# Mutating a helical minibinder against a lysozyme-like protein

How does a pair of helices cover a surface where greasy and acidic side chains lie side by side? That is the problem posed by this site on a lysozyme-like protein from Thoracicalcarea. Aromatic rings and aliphatic groups offer surface to bury, but among them are aspartates, glutamines and backbone groups that are costly to strip of water unless they gain a new partner.

Target sequence, possibly one domain of the protein: MLKMLLPLMTVLLLWQRAASMEELCRECLCANSGGRIGDVASCVMPVSTDCLDGVYCGPYGMTIQYWMDAGQPGDNFFDCMGDWSCANKTLDNYVNKYCQTMFVGHSAPCSCEEQVRLHHCGPYSIHAAFCNTFYDNYFEPCIRSA

Starting minibinder, 92 residues: MSKREYLVIALRSLARIARRRPTKRIRLHKFYASVAWALRLAIDADDLSDEARERARRTLEYFYDNADELEENEDAAYILYEQLEELADAVE

Here is the predicted structure of the unmutated complex.
Amino acid sequence: MLKMLLPLMTVLLLWQRAASMEELCRECLCANSGGRIGDVASCVMPVSTDCLDGVYCGPYGMTIQYWMDAGQPGDNFFDCMGDWSCANKTLDNYVNKYCQTMFVGHSAPCSCEEQVRLHHCGPYSIHAAFCNTFYDNYFEPCIRSA
Amino acid sequence: MSKREYLVIALRSLARIARRRPTKRIRLHKFYASVAWALRLAIDADDLSDEARERARRTLEYFYDNADELEENEDAAYILYEQLEELADAVE
Repeated sequence: MLKMLLPLMTVLLLWQRAASMEELCRECLCANSGGRIGDVASCVMPVSTDCLDGVYCGPYGMTIQYWMDAGQPGDNFFDCMGDWSCANKTLDNYVNKYCQTMFVGHSAPCSCEEQVRLHHCGPYSIHAAFCNTFYDNYFEPCIRSA
Repeated sequence: MSKREYLVIALRSLARIARRRPTKRIRLHKFYASVAWALRLAIDADDLSDEARERARRTLEYFYDNADELEENEDAAYILYEQLEELADAVE
């Protein structure tokens, strides 16, 4: 019994580490979405119709077409972008849809970097110069400074 | 709200950005990706008329043919604005 508890506790600690990286990844994504630049304190749920440039809504700066591509969670885009659970579901659906060999070169799971590039740059542009600029200059410093 | 109604809102919202034009380079390229994405959804939408899907194809061709000019050429950006609005009208 004791011999099996040690391996189980090690697995649980590794799972906790993975959850922490996922949480930090989402936090840094929100801090660098919707017009924010590395500002975790300004990462709050905006009013559902308060969108950067009228199109990038919610904590992760998602568009209507993003949400449609993610399967329209919650059935109303503006309500969804005003709700953490729905915005997170939209993000998860989108990333899971495109985390596959045709887009990232391997099957799930995807790293935080791959998820962020899929999100910010779209599934066909994850290696484009502007995507490298976003990741290297805006997103990665947030991860590093945590 | 239906898929078509949401697509119309997306197209008209992107058209307003094209008319105003993003001022920062990183936002400009995200805008370009957002436009191409919406147009691909319209091209592949099986609930749109053949006219609307053909308009979406022509708009996407214009966009790719003129992408380098959209940043610096107000006339090219205004044409994109007009084509996005005309597509939204055709979808509606």

All structures here are predicted, and every change in binding is a computational model's assessment of them, with nothing measured.

In the starting design, helix 1 of the binder lays Tyr6, Ile9 and Ala10 against target Ile64, and Ile17 against target Asp53 and Val55. On helix 2, Trp37 sits among target Gln65, Tyr66, Asp69 and Tyr94 and hydrogen-bonds to the aspartate, while binder Lys30 and Ser34 supply further hydrogen bonds. Each mutation is made on the best design so far, called the reference, and compared with it.

## Trial 1: S13P

Replacing binder Ser13 with proline is predicted to impair binding severely. The serine, in helix 1, only grazes target Gly54 and Val55, and the proline variant cannot be placed reliably on the target. Proline lacks the amide hydrogen that a helix needs, so distortion of helix 1 is a likelier cause than loss of so light a contact. The starting design remains the reference.

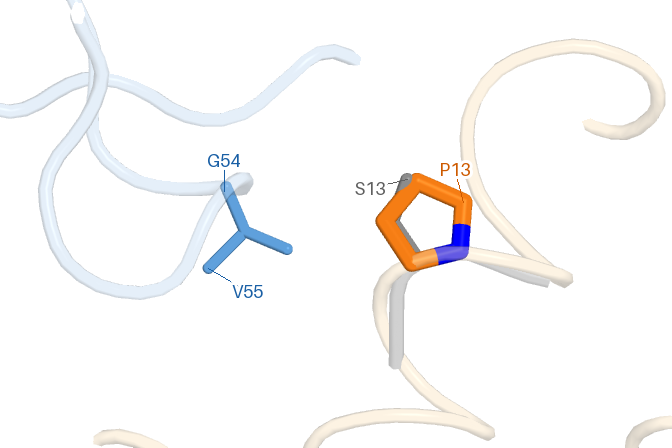
S13P laid onto the earlier design's pose near target Gly54 and Val55, with the old side chain in gray, the new one in orange and target residues in blue. These views use one predicted model apiece and draw its polar contacts as dashes; the text follows the consensus of the predictions, so the two can differ.

## Trial 2: Y6F

With phenylalanine in place of binder Tyr6, computed binding goes down sharply. The tyrosine nestles against target Ile64, Trp67, Met68 and Phe77 and hydrogen-bonds to the backbone of Phe77. Phenylalanine keeps the ring and lacks only the hydroxyl, yet no dependable complex emerges. This suggests that the hydrogen bond fixes the ring within its hydrophobic patch. Tyr6 is kept.

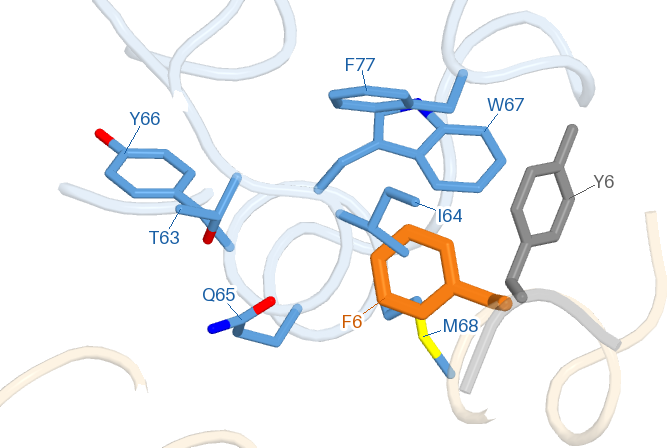
Y6F superimposed on the earlier design's pose, with target residues including Ile64, Trp67, Met68 and Phe77.

## Trial 3: L14P

Proline at binder position 14 is computed to be highly unfavorable. The original leucine makes glancing contact with target Val55 and Gln65, whereas the variant has no well-defined position on the target. Proline both removes the leucine's reach and probably disturbs the middle of helix 1. The mutation is discarded.

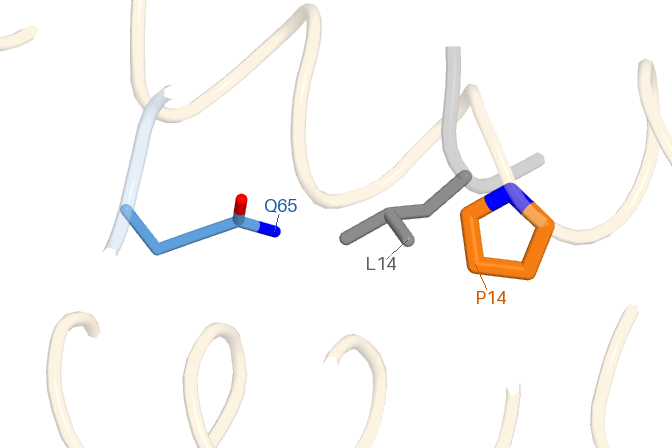
L14P beside target Gln65.

## Trial 4: L14Y

Changing binder Leu14 to tyrosine gives a design that is far inferior by the score. The light contacts with target Val55 and Gln65 again give way to an uncertain binding mode. Tyrosine is compatible with a helix, so backbone disruption cannot readily explain both results here. Leucine's size and nonpolar shape may be needed, perhaps for the binder's own packing, and it stays.

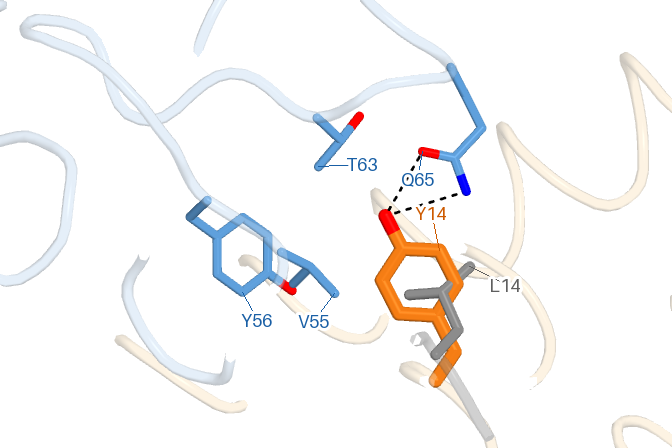
L14Y with target Val55, Tyr56, Thr63 and Gln65.

## Trial 5: I26L

Predicted binding is essentially unchanged when binder Ile26 becomes leucine. The isoleucine, on helix 2, has no consistent target partner, while leucine rests against target Tyr138. Moving the side chain's branch point apparently lets it reach the ring, but the added contact brings no evident benefit. The reference keeps isoleucine.

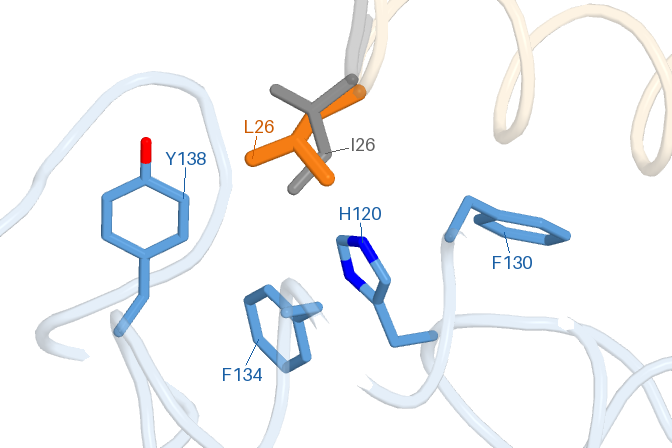
I26L with target His120, Phe130, Phe134 and Tyr138.

## Trial 6: L41R

Swapping binder Leu41 for arginine is predicted to impair binding greatly. Leucine lies against target Gln65 from helix 2, and with arginine the model finds no convincing arrangement of the two proteins. Target Asp69 is nearby and might seem to invite a positive charge, but a compact nonpolar group appears to suit this spot better than a long, strongly hydrated one. Leu41 is retained.

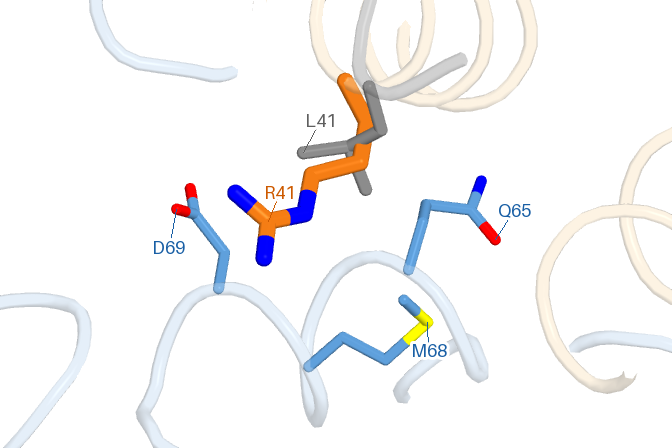
L41R near target Gln65, Met68 and Asp69.

## Trial 7: K3V

Valine in place of binder Lys3 is computed to be unfavorable. Both residues, at the start of helix 1, merely brush target Met68 and Gln72, and elsewhere binder Arg27 gains contact with target Leu52. These contacts do not explain the decline, although valine's weaker preference for helices could contribute. The mutation is dropped.

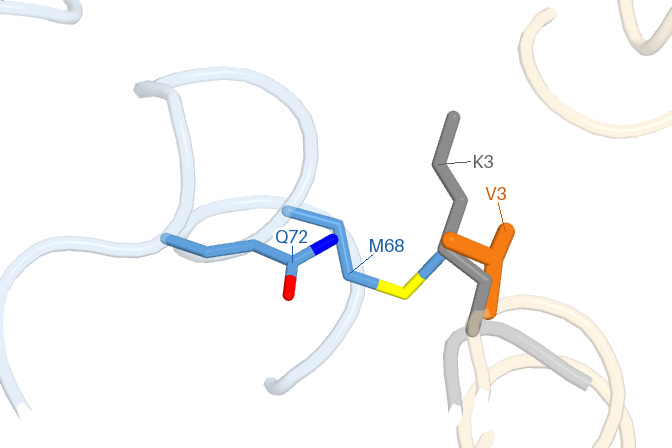
K3V beside target Met68 and Gln72.

## Trial 8: R25E

Computed binding goes up when binder Arg25 becomes glutamate. Neither side chain at this helix 2 position keeps contact with the target, so any explanation is indirect. A negative charge near the beginning of a helix generally stabilizes it, and here it might also ease repulsion within a stretch rich in lysine and arginine. R25E is carried forward in the new reference.

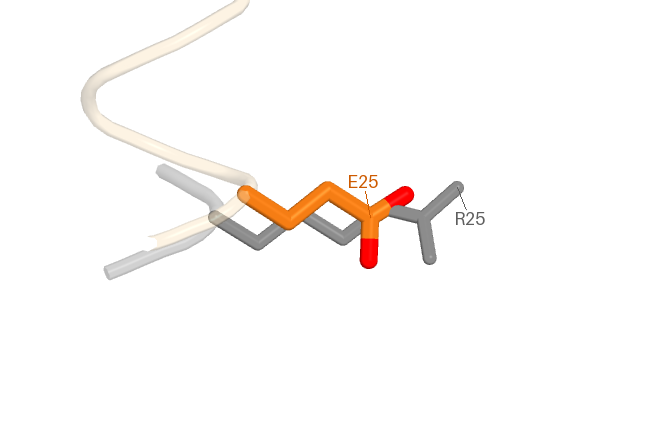
R25E, with no target residue close enough to be drawn.

## Trial 9: Y6M

With methionine replacing binder Tyr6, predicted binding is greatly reduced. The mutation removes the ring that meets target Ile64, Trp67, Met68 and Phe77, along with the hydroxyl available to the Phe77 backbone, and the variant's placement is unreliable. Taken with Y6F, this implies that hydrophobic bulk alone cannot do the tyrosine's job. The reference stands.

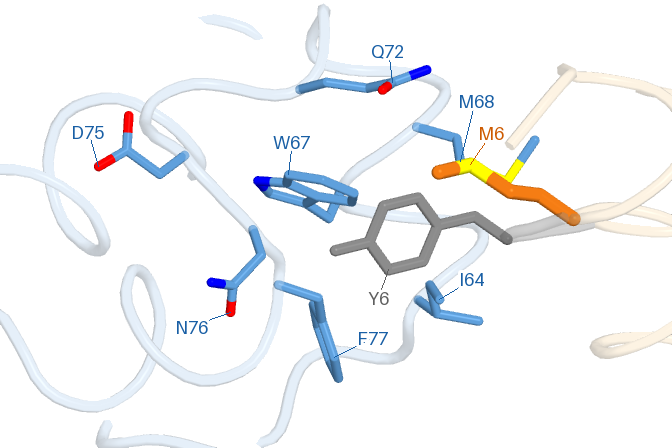
Y6M among target residues including Ile64, Trp67, Met68 and Phe77.

## Trial 10: A36I

Enlarging binder Ala36 to isoleucine is predicted to improve binding. Alanine makes no lasting contact from this part of helix 2, whereas isoleucine just reaches target Tyr124. Meanwhile, binder Leu41 loses a contact with target Asp69. Extra nonpolar surface beside the tyrosine ring is a plausible benefit, though so light a touch may not be the whole explanation. A36I joins R25E in the reference.

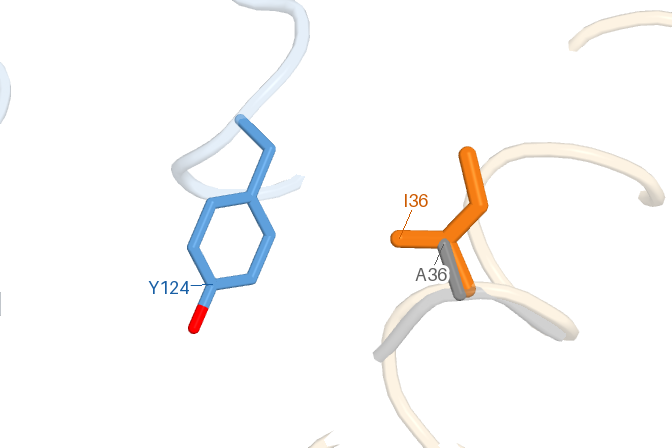
A36I next to target Tyr124.

## Trial 11: L41R

Arginine replaces binder Leu41, now alongside R25E and A36I, and is computed to be strongly unfavorable. As in trial 6, a design with leucine against target Gln65 turns into one that cannot be docked with any certainty. The same result on both backgrounds points to a problem with arginine at this position itself. Leucine stays.

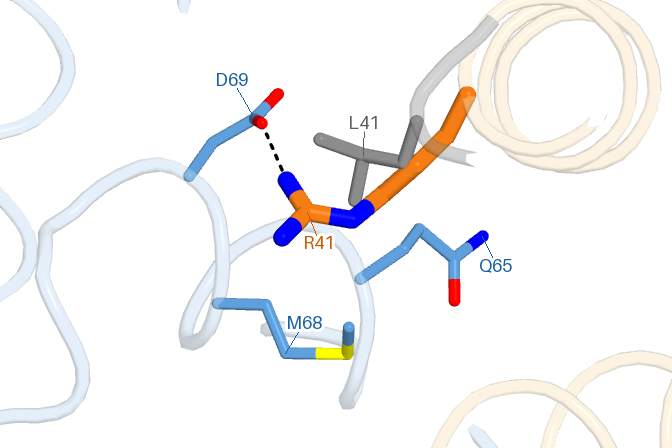
L41R with target Gln65, Met68 and Asp69.

## Trial 12: E82R

Reversing the charge of binder Glu82 with arginine yields a design that is superior by the score. The position lies on helix 4 and has no persistent target contact before or after, so the interface offers no direct explanation. Long-range attraction to the target's acidic groups is one possibility, and altered interactions within the binder are another. The reference now carries R25E, A36I and E82R.

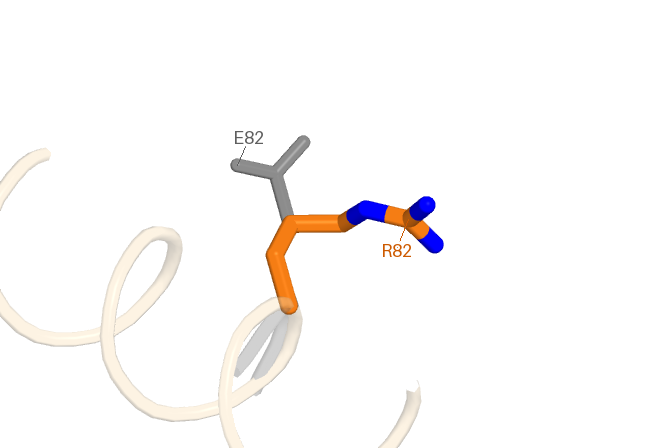
E82R, with no target residue near enough to appear.

## Trial 13: A33N

Computed binding goes down steeply when binder Ala33 becomes asparagine. The alanine, on helix 2, sits against target Phe130, and asparagine trades this for a hydrogen bond to the backbone of target Cys121. Its neighbors suffer too: binder Ile36 and Arg40 lose contact with target Tyr124, and binder Trp37 with target Gly122. The larger polar side chain seems to wedge the helix away from this target loop, costing more than the new bond returns. Alanine is kept.

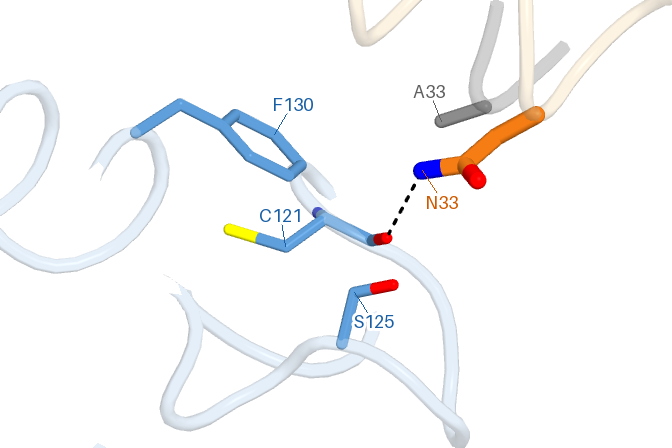
A33N with target Cys121, Ser125 and Phe130.

## Trial 14: I26V

Shortening binder Ile26 to valine leaves predicted binding about the same. In the current reference the isoleucine skims target Tyr138, while valine lightly meets target Phe130 and Thr133. Together with I26L, this suggests a peripheral position where similar aliphatic side chains are interchangeable. The mutation is not adopted.

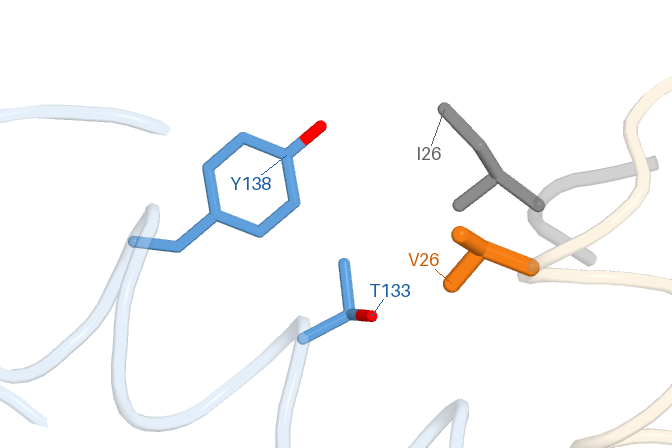
I26V near target Thr133 and Tyr138.

## Trial 15: R27V

Substituting valine for binder Arg27 is predicted to impair binding by a wide margin. In the reference, this helix 2 arginine forms a salt bridge with target Asp53, whereas valine has no stable partner. New contacts appear between binder Leu14 and target Val55, and between binder Ile26 and target Ile37 and Phe134. They apparently cannot make up for the lost charge pair, and Arg27 remains.

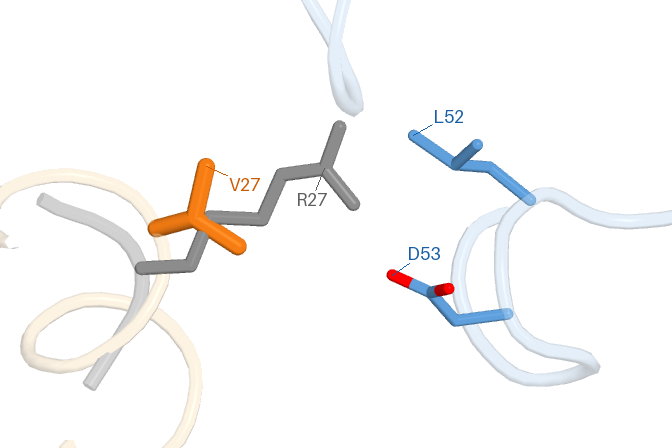
R27V beside target Leu52 and Asp53.

## Trial 16: S13F

Phenylalanine in place of binder Ser13 is far inferior by the score. Where serine scarcely reaches target Gly54 and Val55, the ring presses against both, and binder Ile26 gains contact with target Phe134. The added contacts do not themselves explain the loss. Since proline also fares badly, this position may need a small residue that lets an undistorted helix lie close to the target loop. Serine is retained.

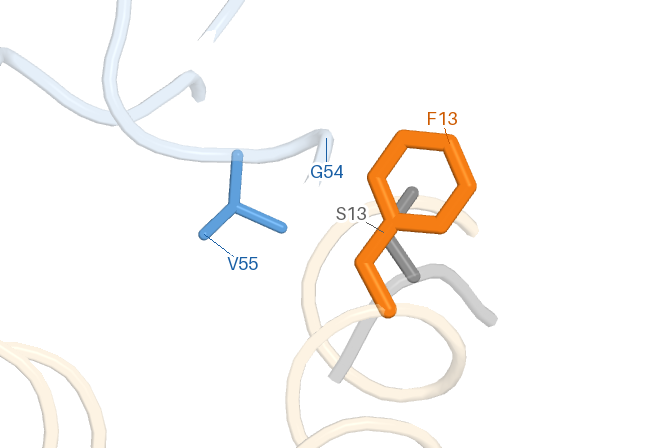
S13F with target Gly54 and Val55.

## The final design: R25E, A36I and E82R

The best design overall combines R25E, A36I and E82R. Its predicted binding is much improved over the start, and its interface is modelled with confidence.

Final sequence: MSKREYLVIALRSLARIARRRPTKEIRLHKFYASVIWALRLAIDADDLSDEARERARRTLEYFYDNADELEENEDAAYILYRQLEELADAVE

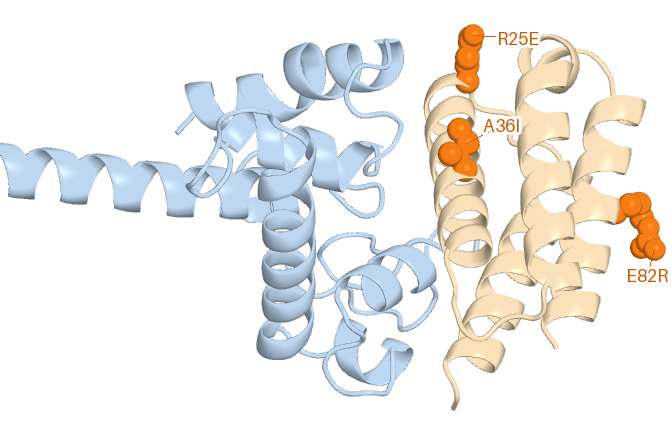
The whole final complex, with the target in pale blue, the binder in pale orange and side chains that differ from the start as orange spheres.

## What this target wants from a binder

On helix 1, the predictions favor tyrosine at position 6, with its ring against target Ile64, Trp67 and Phe77 and a hydrogen bond to the Phe77 backbone. Binder Ile9, Ala10 and Ile17 extend the nonpolar face, though they are not varied here. Target Asp53 pairs with binder Arg20 and Arg27, and the result at position 27 argues for keeping a long, positive side chain there.

On helix 2, the modelled hydrogen bonds run from binder Lys30 to the target's His120 backbone, from Ser34 to target Tyr56 and Gln65, and from Trp37 to target Asp69, all untested by mutation. Around them, the predictions favor nonpolar residues sized to the space: alanine at 33 against target Phe130, isoleucine at 36 against target Tyr124, and leucine at 41 against target Gln65. Position 26 accepts isoleucine, leucine or valine. Away from the contacts, glutamate at 25 and arginine at 82 are preferred, for uncertain reasons.

The predictions disfavor proline in the middle of helix 1, aromatic bulk in place of binder Ser13 or Leu14, valine at 3 or 27, asparagine at 33 and arginine at 41. They favor preserving the tyrosine's hydrogen bond, the salt bridge from position 27 and the close fit of helix 2 over adding contacts at their expense.